Researcher: The target is an ATPase from Burkholderiaceae, or possibly one domain of it.

Target sequence: MRRKLHEPTVCPGCGAVFSAGRWQWIARPDGARERQCGACRRSAEKMPAGYLHIDGPFAAEHWTELLQLLRSREEQARTAHPMQRIMSIDTDGGATVITTTDVHLARNLGSALKSAYRGSLDLKYSPDAQLVRAHWRR

Starting minibinder: EKWMSSEGIKLYESLYDIYEKYDKTGEFDEELAKELKEKYSKEKFLEILEILKNYLEDYKDYYDEKIEKLFKRIEEIANQ

Predicted structure:
């Protein structure tokens, strides 16, 4: 169930402002109410909406290059959609798991890897859990 | 089940493509929407569309009139 947020509202954790029906990166308006945004809440509660699993010999050998692309795409996504953020990046034994505050960010990062480097991308959606798992392998 | 079926994922990705094009360019891909309406049952089409709407509303804030207009146009095609 969704409820309309007061406009303007600012997230005290990240400074995003809810106005004109969406979160935006604009200067804090006078009289804004404060409310933690969904992205900050998910980060604080460690409740990812998206997972991107990355593995394979190419991924292991080229990790620094892949990470640079992923960070660039996150920056672009976050600018247009303030609620889309990477939460964590954990690499172990040549395999990496990235968590995101937004289901589509994980999906879009996986798609960017496939577009730039080919390989295989598998997507799994769990609507009841509000989760997406993307798995890119090369 | 917990996970969306492979058929459901294919439909979801196509509906997401319609949404993304509209969000970025303002262009409604009506031709693709009509193709999907013919390829899938009305029940499956509307089920997957509702899942997409719920994912977007949770993460983009749920009161975006431009996106609501898009979904109404898609629903109208499903009901033709």
């Amino acid at each position: 169930m969704r409820r309309k947020l007061h406009e303007p509202t600012v997230c005290p954790g990240c400074g995003a402002v809810f106005s004109a029906g969406r979160w935006q990166w604009i200067a804090r308006p006078d009289g804004a109410r404060e409310r933690q945004c969904g992205a900050c809440r998910r980060s604080a509660e460690k409740m990812p909406a998206g997972y991107l699993h990355i593995d394979g010999p190419f991924a292991a050998e080229h990790w620094t290059e892949l990470l640079q692309l992923l960070r660039s795409r996150e920056e672009q996504a976050r600018t247009a959609h303030p609620m889309q953020r990477i939460m964590s990046i954990d690499t172990d034994g040549g395999a990496t798991v990235i968590t995101t505050t937004d289901v589509h960010l994980a999906r879009n990062l996986g798609s960017a890897l496939k577009s730039a480097y080919r390989g295989s991308l598998d997507l799994k959606y769990s609507p009841d859990a509000q989760l997406v798992r993307a798995h890119w392998r090369r | 089940e917990k996970w969306m079926s492979s058929e459901g994922i294919k439909l979801y990705e196509s509906l997401y493509d319609i949404y993304e094009k509209y969000d970025k360019t303002g262009e409604f891909d009506e031709e693709l929407a009509k193709e999907l309406k013919e390829k899938y049952s009305k029940e499956k089409f509307l089920e997957i569309l509702e899942i997409l709407k719920n994912y977007l509303e949770d993460y983009k804030d749920y009161y975006d009139e431009k996106i609501e207009k898009l979904f109404k146009r898609i629903e109208e095609i499903a009901n033709q």

Modeller: The structures and binding outcomes here are all computer predictions, not measurements.

Researcher: Are the binder substitutions M4A, E20N and I51V together predicted to help or hurt?

Modeller: They hurt badly, so the start remains the running best. Originally, M4 lies against target Y125, their backbones hydrogen bonded, I51 meets target P127, and E20 grazes target N108. The mutant cannot be placed reliably, so lost hydrophobic bulk is only a possible explanation.

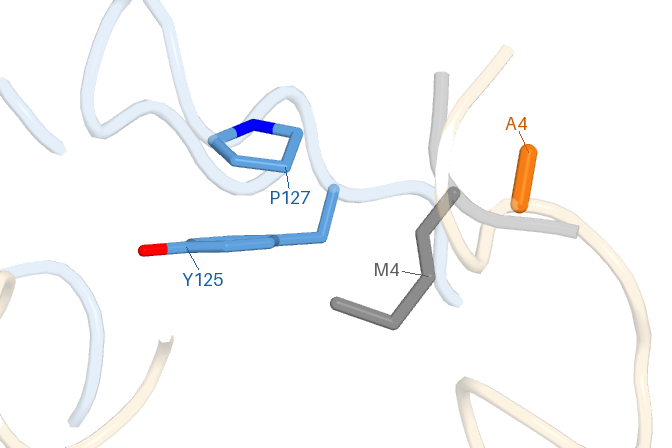
M4A near target Y125 and P127, with the old side chain gray, the new one orange and target residues blue. Here and below, any dashes link polar atoms that lie close in one sampled model; only those that persist from model to model count as bonds in the text.

Researcher: What is the expected affinity change for W3Y with D58R?

Modeller: An increase, making this the running best. In the binder's opening loop, tryptophan spans target K124, Y125, S126 and R133, whereas tyrosine keeps only K124. R58, in helix 3, hardly reaches the target. Binder M4 gains target P127 and binder Y12 settles against target H104, but other contacts disappear, leaving no clear explanation.

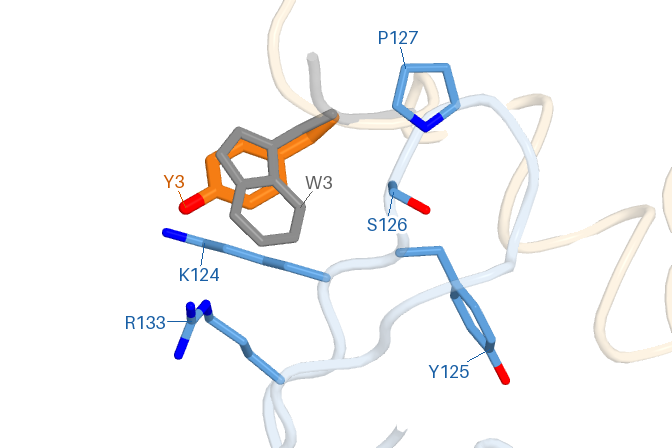
W3Y beside target K124, Y125, S126 and R133.

Researcher: Would M4L, E13F and I67T change predicted binding from the running best?

Modeller: Yes, they strengthen it, and all carry forward. L4 preserves methionine's contacts, and position 67 stays off the interface. In helix 1, F13 gives up glutamate's salt bridge to target R107 and hydrogen bond to Y125, but contacts both residues, plus L123 and H104. A ring plausibly suits this largely nonpolar patch, though its contribution is not isolated.

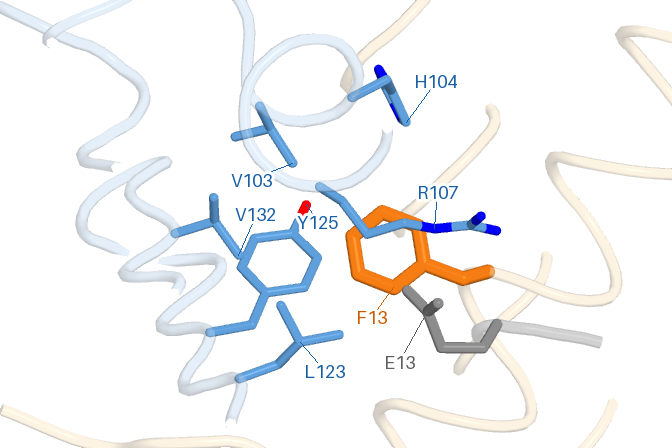
E13F among target H104, R107, L123 and Y125.

Researcher: Do E20D, D61G and Y62Q help or hurt in the model?

Modeller: Neither, so the running best stands. In the loop after helix 3, the binder loses D61's hydrogen bond to target H81 and Y62's contact with target R22. However, D20 now bonds to H81, and G61 makes a backbone bond with target W23. These exchanges may cancel out.

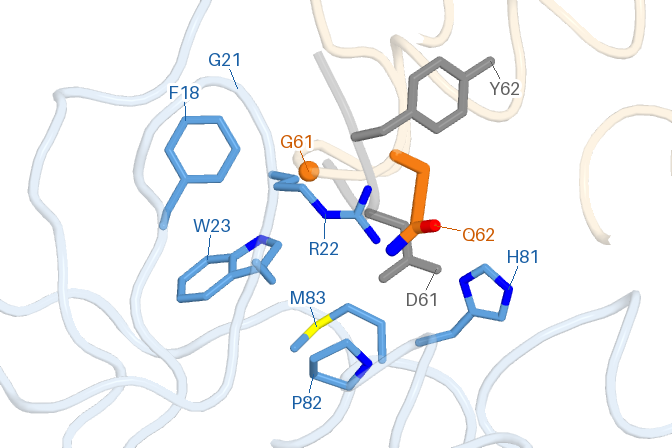
D61G and Y62Q near target R22, W23 and H81.

Researcher: How is affinity expected to change with K2N and K60I?

Modeller: It increases, and this mutant becomes the running best. N2 keeps the backbone hydrogen bond to target S126. At the end of helix 3, K60 touches target L5, F18 and W23, while isoleucine instead meets M83, a natural hydrophobic partner. Binder D61 picks up F18 and W23, so the benefit may come from local rearrangement.

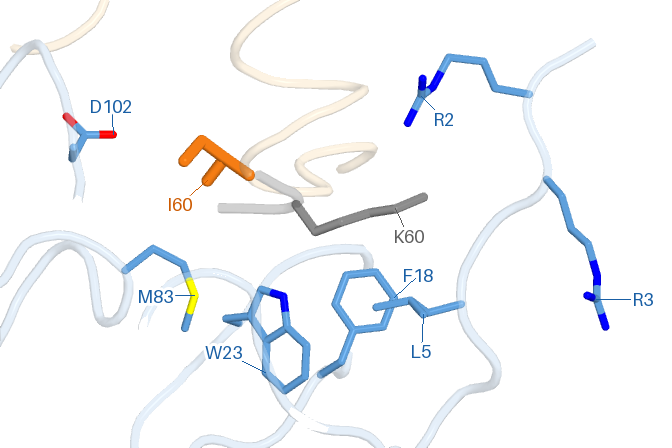
K60I among target L5, F18, W23 and M83.

Researcher: Would Y55F with I60F bind any differently in the prediction?

Modeller: Yes, far more weakly, so both are dropped. In helix 3, F55 still rests against target D102, V103 and H104, but without the hydroxyl it loses the hydrogen bonds to D102 and V103's backbone. F60 retains target M83, while binder Y62 and Y63 lose contacts. The bulkier residue 60 may disturb that loop, but either substitution could be responsible.

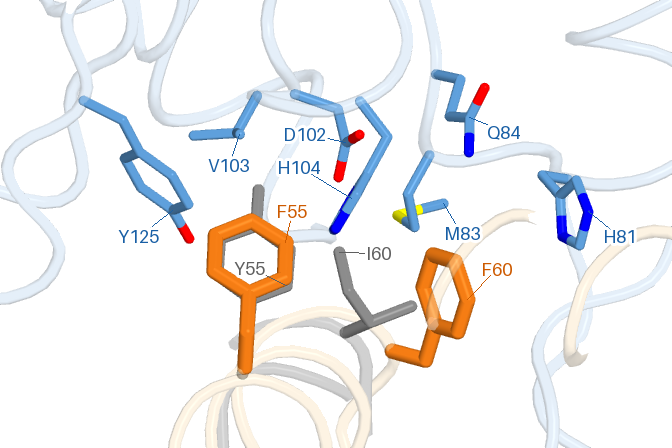
Y55F and I60F near target M83, D102, V103 and H104.

Researcher: Are F13E and I60E predicted to help or hurt?

Modeller: They hurt greatly and are not kept. E13 regains its bonds to target R107 and Y125 but loses the ring's contacts with H104, L123 and V132. E60 leaves target M83, and the binder shifts. Putting charges on both hydrophobic patches probably costs more than the salt bridge returns.

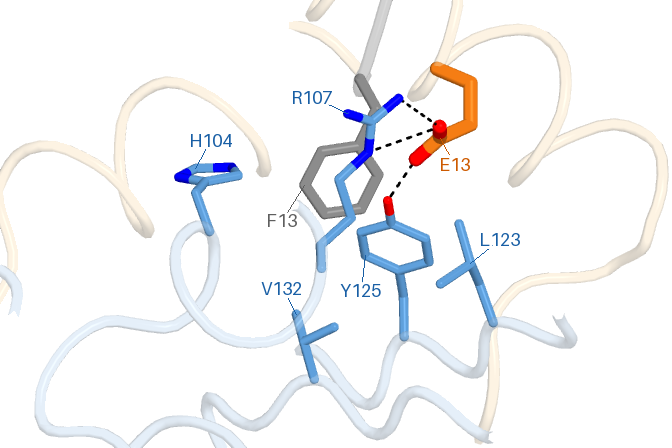
F13E near target H104, R107, L123, Y125 and V132.

Researcher: What affinity change is expected from F13D with Y19I?

Modeller: A large decrease, leaving the running best unchanged. D13 pairs with target R107 and bonds to Y125, but covers much less surface than phenylalanine. Further along helix 1, I19 loses tyrosine's contact with target H81. Removing either ring could contribute.

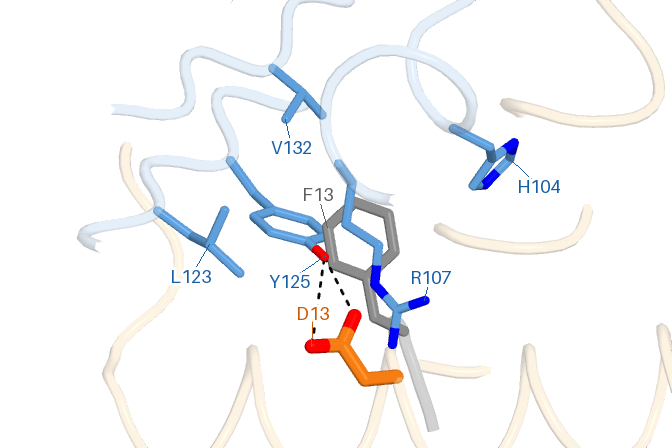
F13D beside target R107, L123 and Y125.

Researcher: Would Y12F and Y16R alter modelled binding?

Modeller: Yes, they weaken it greatly and are set aside. In helix 1, F12 cannot make tyrosine's hydrogen bonds to target H104 and Y125. R16 trades a hydrogen bond to target Q84 for a salt bridge to D102. The binder moves and its F13 loses H104 and Y125, suggesting these tyrosines help position the helix.

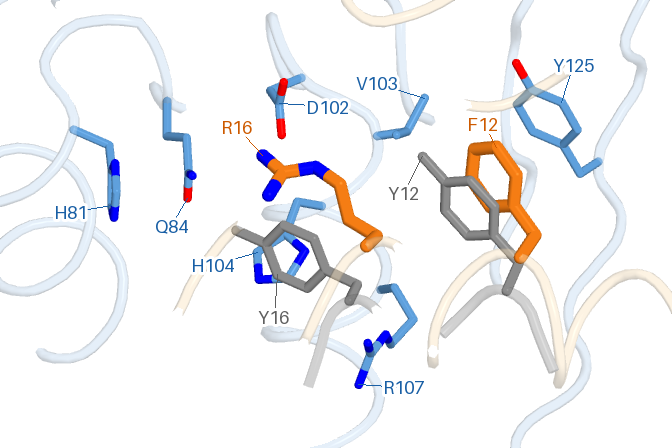
Y12F and Y16R near target Q84, D102, H104 and Y125.

Researcher: Does the model have F13E, R58E and Y59N helping or hurting?

Modeller: Hurting severely, so none is retained. E13 pairs with target R107 but abandons the rest of the ring's patch. E58 exchanges contact with target R2 for a hydrogen bond to Q130, which N59 only brushes where tyrosine rested against it. Lost aromatic contact again seems a likely cause.

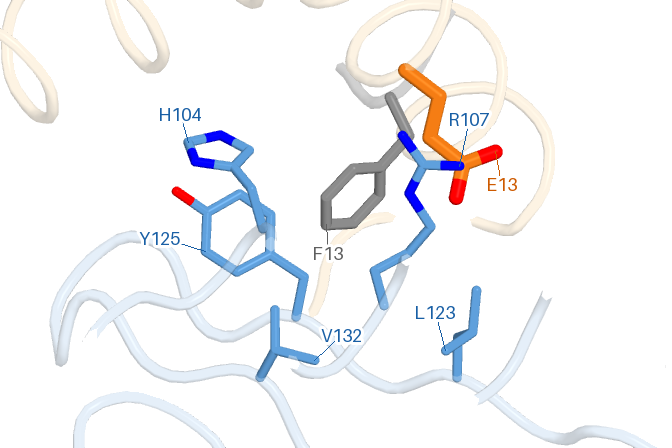
F13E with target R107 and nearby L123, Y125 and V132.

Researcher: What is the expected affinity change for Y55T with Y62I?

Modeller: None to speak of, and the running best stays. T55 gives up target D102, V103 and H104 and hydrogen bonds to Q130. I62 loses the bond to target H81 and only skims R22. Apparently neither tyrosine is indispensable, so Y55's lost hydrogen bonds alone are a doubtful explanation for the earlier Y55F mutant.

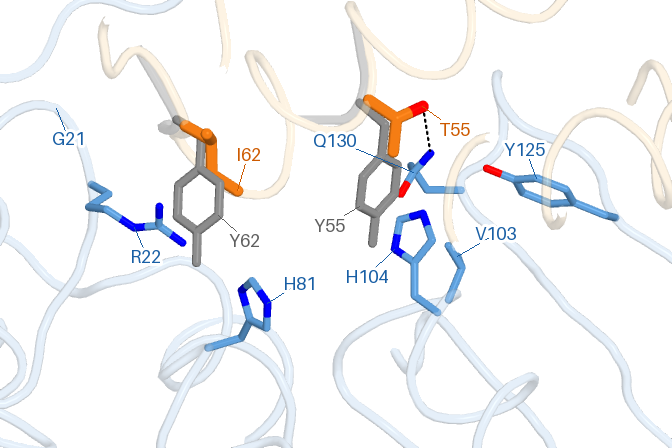
Y55T and Y62I near target R22, H81, H104 and Q130.

Researcher: Would Y12I with Y59V be predicted to bind any differently?

Modeller: Yes, much more weakly, so neither carries forward. I12 still touches target Y125 but loses its hydrogen bond there and all contact with H104. V59 preserves tyrosine's contact with target Q130. That points toward position 12, although the substitutions are not separated.

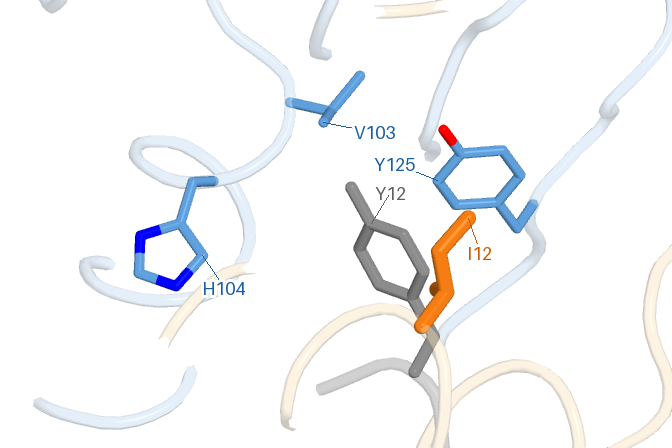
Y12I beside target V103, H104 and Y125.

Researcher: Are L4M and R58E expected to help or hurt?

Modeller: Neither, and the running best holds. Methionine, like leucine, fits against target Y125 and P127 and keeps the backbone bond. E58 removes a like-charge encounter with target R2, but also a backbone bond to it. This tolerance suggests R58E is not the main trouble in the earlier mutant with F13E and Y59N.

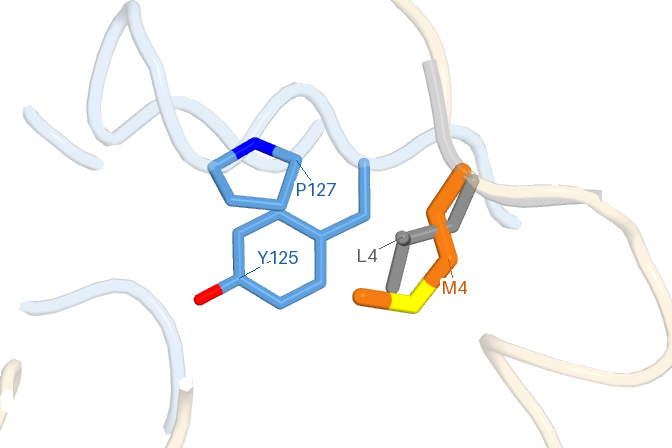
L4M beside target Y125 and P127.

Researcher: What happens to expected affinity with I9V, F13V and Y62W?

Modeller: It falls sharply, so they are discarded. In helix 1, V9 keeps target L123 but loses K124 and Y125, while V13 retains only R107. W62 still meets target R22 and H81, though without the hydrogen bond. Valine's failure to cover the patch suggests that size matters as well as hydrophobicity.

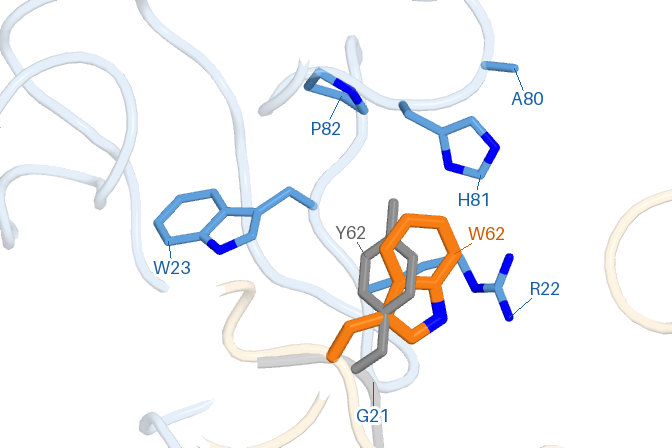
Y62W near target R22 and H81.

Researcher: Would F13E, R58E and Y59D change computed binding?

Modeller: Yes, it becomes far weaker, and the running best is unchanged. The binder shifts, with E13 forming a salt bridge to target R107 and E58 one to target R42. Yet position 13 loses target H104 and V132, and D59 leaves Q130 to sit near the target's acidic D102. Repulsion there may compound the loss of the ring.

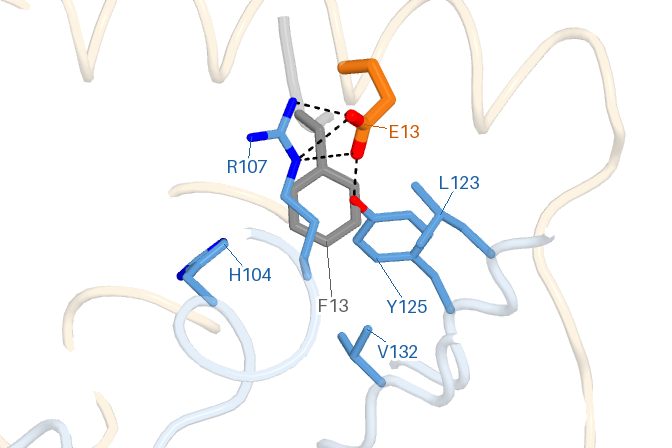
F13E amid target H104, R107, L123, Y125 and V132.

Researcher: Do E1D, I9N and Y55F help or hurt predicted binding?

Modeller: They hurt and are not adopted. D1 is scarcely involved. N9 replaces isoleucine's contacts along target L123, K124 and Y125 with a hydrogen bond to L123's backbone, perhaps a poor trade. F55 again loses its hydrogen bonds. This drop is smaller than with Y55F and I60F, hinting that I60F contributes there.

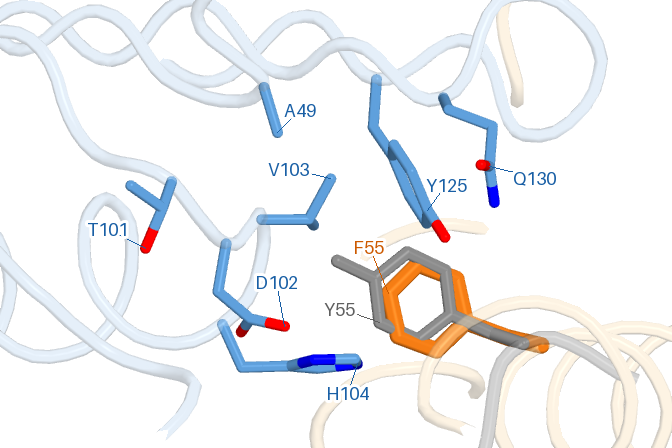
Y55F near target D102, V103, H104 and Q130.

Researcher: What is the expected affinity change for E57K, D61E and Y62G?

Modeller: A decrease, so the running best remains. K57 loses a backbone bond to target R2. E61 moves from target L5, F18 and W23 to H81 and M83, and G62 has no side chain for R22 or H81. Binder Y63 and D64 also lose contacts, suggesting a loosened loop.

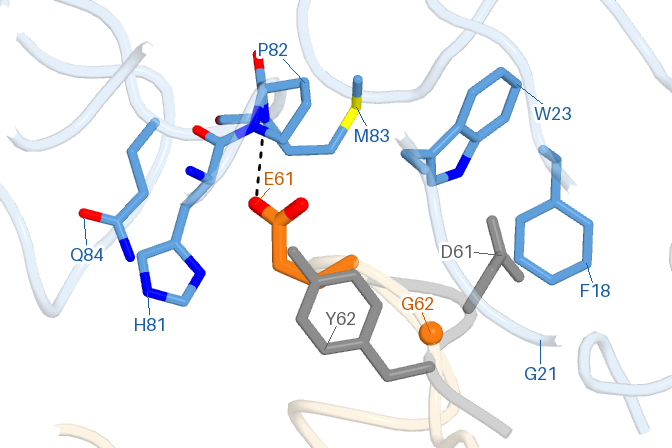
D61E and Y62G near target F18, W23, H81 and M83, with the old binder laid onto the new pose.

Researcher: Would N2R with L4I bind differently from the running best in the model?

Modeller: No, essentially no differently, so they are not kept. Binder R2 retains the backbone bond to target S126 and adds a salt bridge to D128, perhaps too exposed to matter. I4 reproduces leucine's contacts with target Y125 and P127.

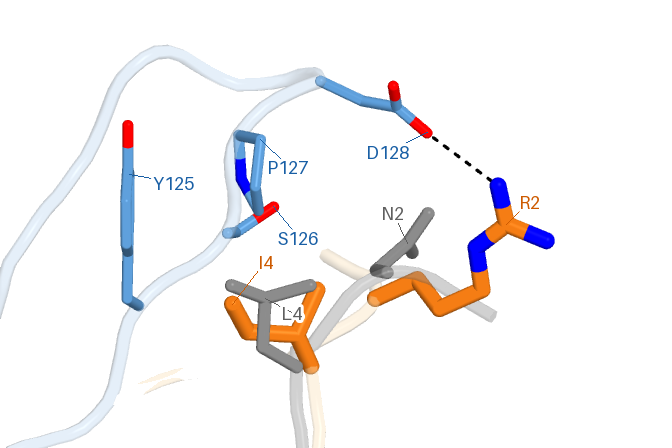
N2R and L4I beside target Y125, S126, P127 and D128.

Researcher: Which design is best overall, and what does this target want?

Modeller: The best carries K2N, W3Y, M4L, E13F, D58R, K60I and I67T. It has a confidently modelled interface and is predicted to bind far better than the start.

Final sequence: ENYLSSEGIKLYFSLYDIYEKYDKTGEFDEELAKELKEKYSKEKFLEILEILKNYLERYIDYYDEKTEKLFKRIEEIANQ

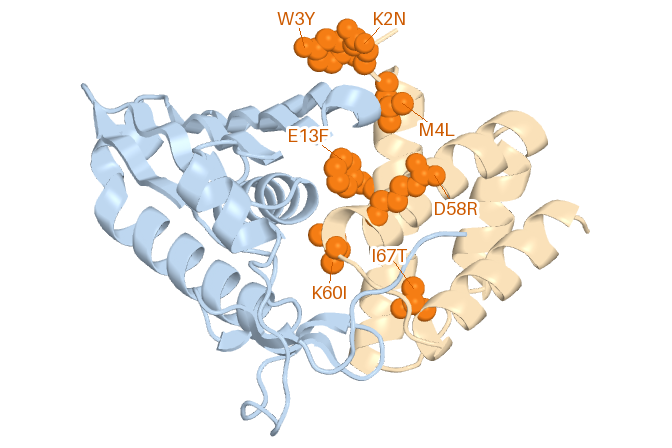
The final complex, with the target pale blue, the binder pale orange and side chains that differ from the start as orange spheres.

Modeller: The predictions favor broad hydrophobic coverage of the target's L123 to Y125 strand and neighboring H104 and R107. On the binder, that means phenylalanine at 13, isoleucine at 9 and tyrosine at 12, whose hydroxyl adds hydrogen bonding. Position 4 accepts leucine, methionine or isoleucine, with its backbone bonded to target Y125.

They also favor keeping binder Y16 against target H104, I60 against target M83, and the following loop close to target G21, R22 and W23. Binder positions 2, 58 and 62 appear more forgiving, and 55 tolerates threonine in one mutant. Because the substitutions come in groups, these preferences are inferences. The predictions argue against small or acidic residues at 13, removing Y12's hydroxyl, and trading close nonpolar contact for a salt bridge.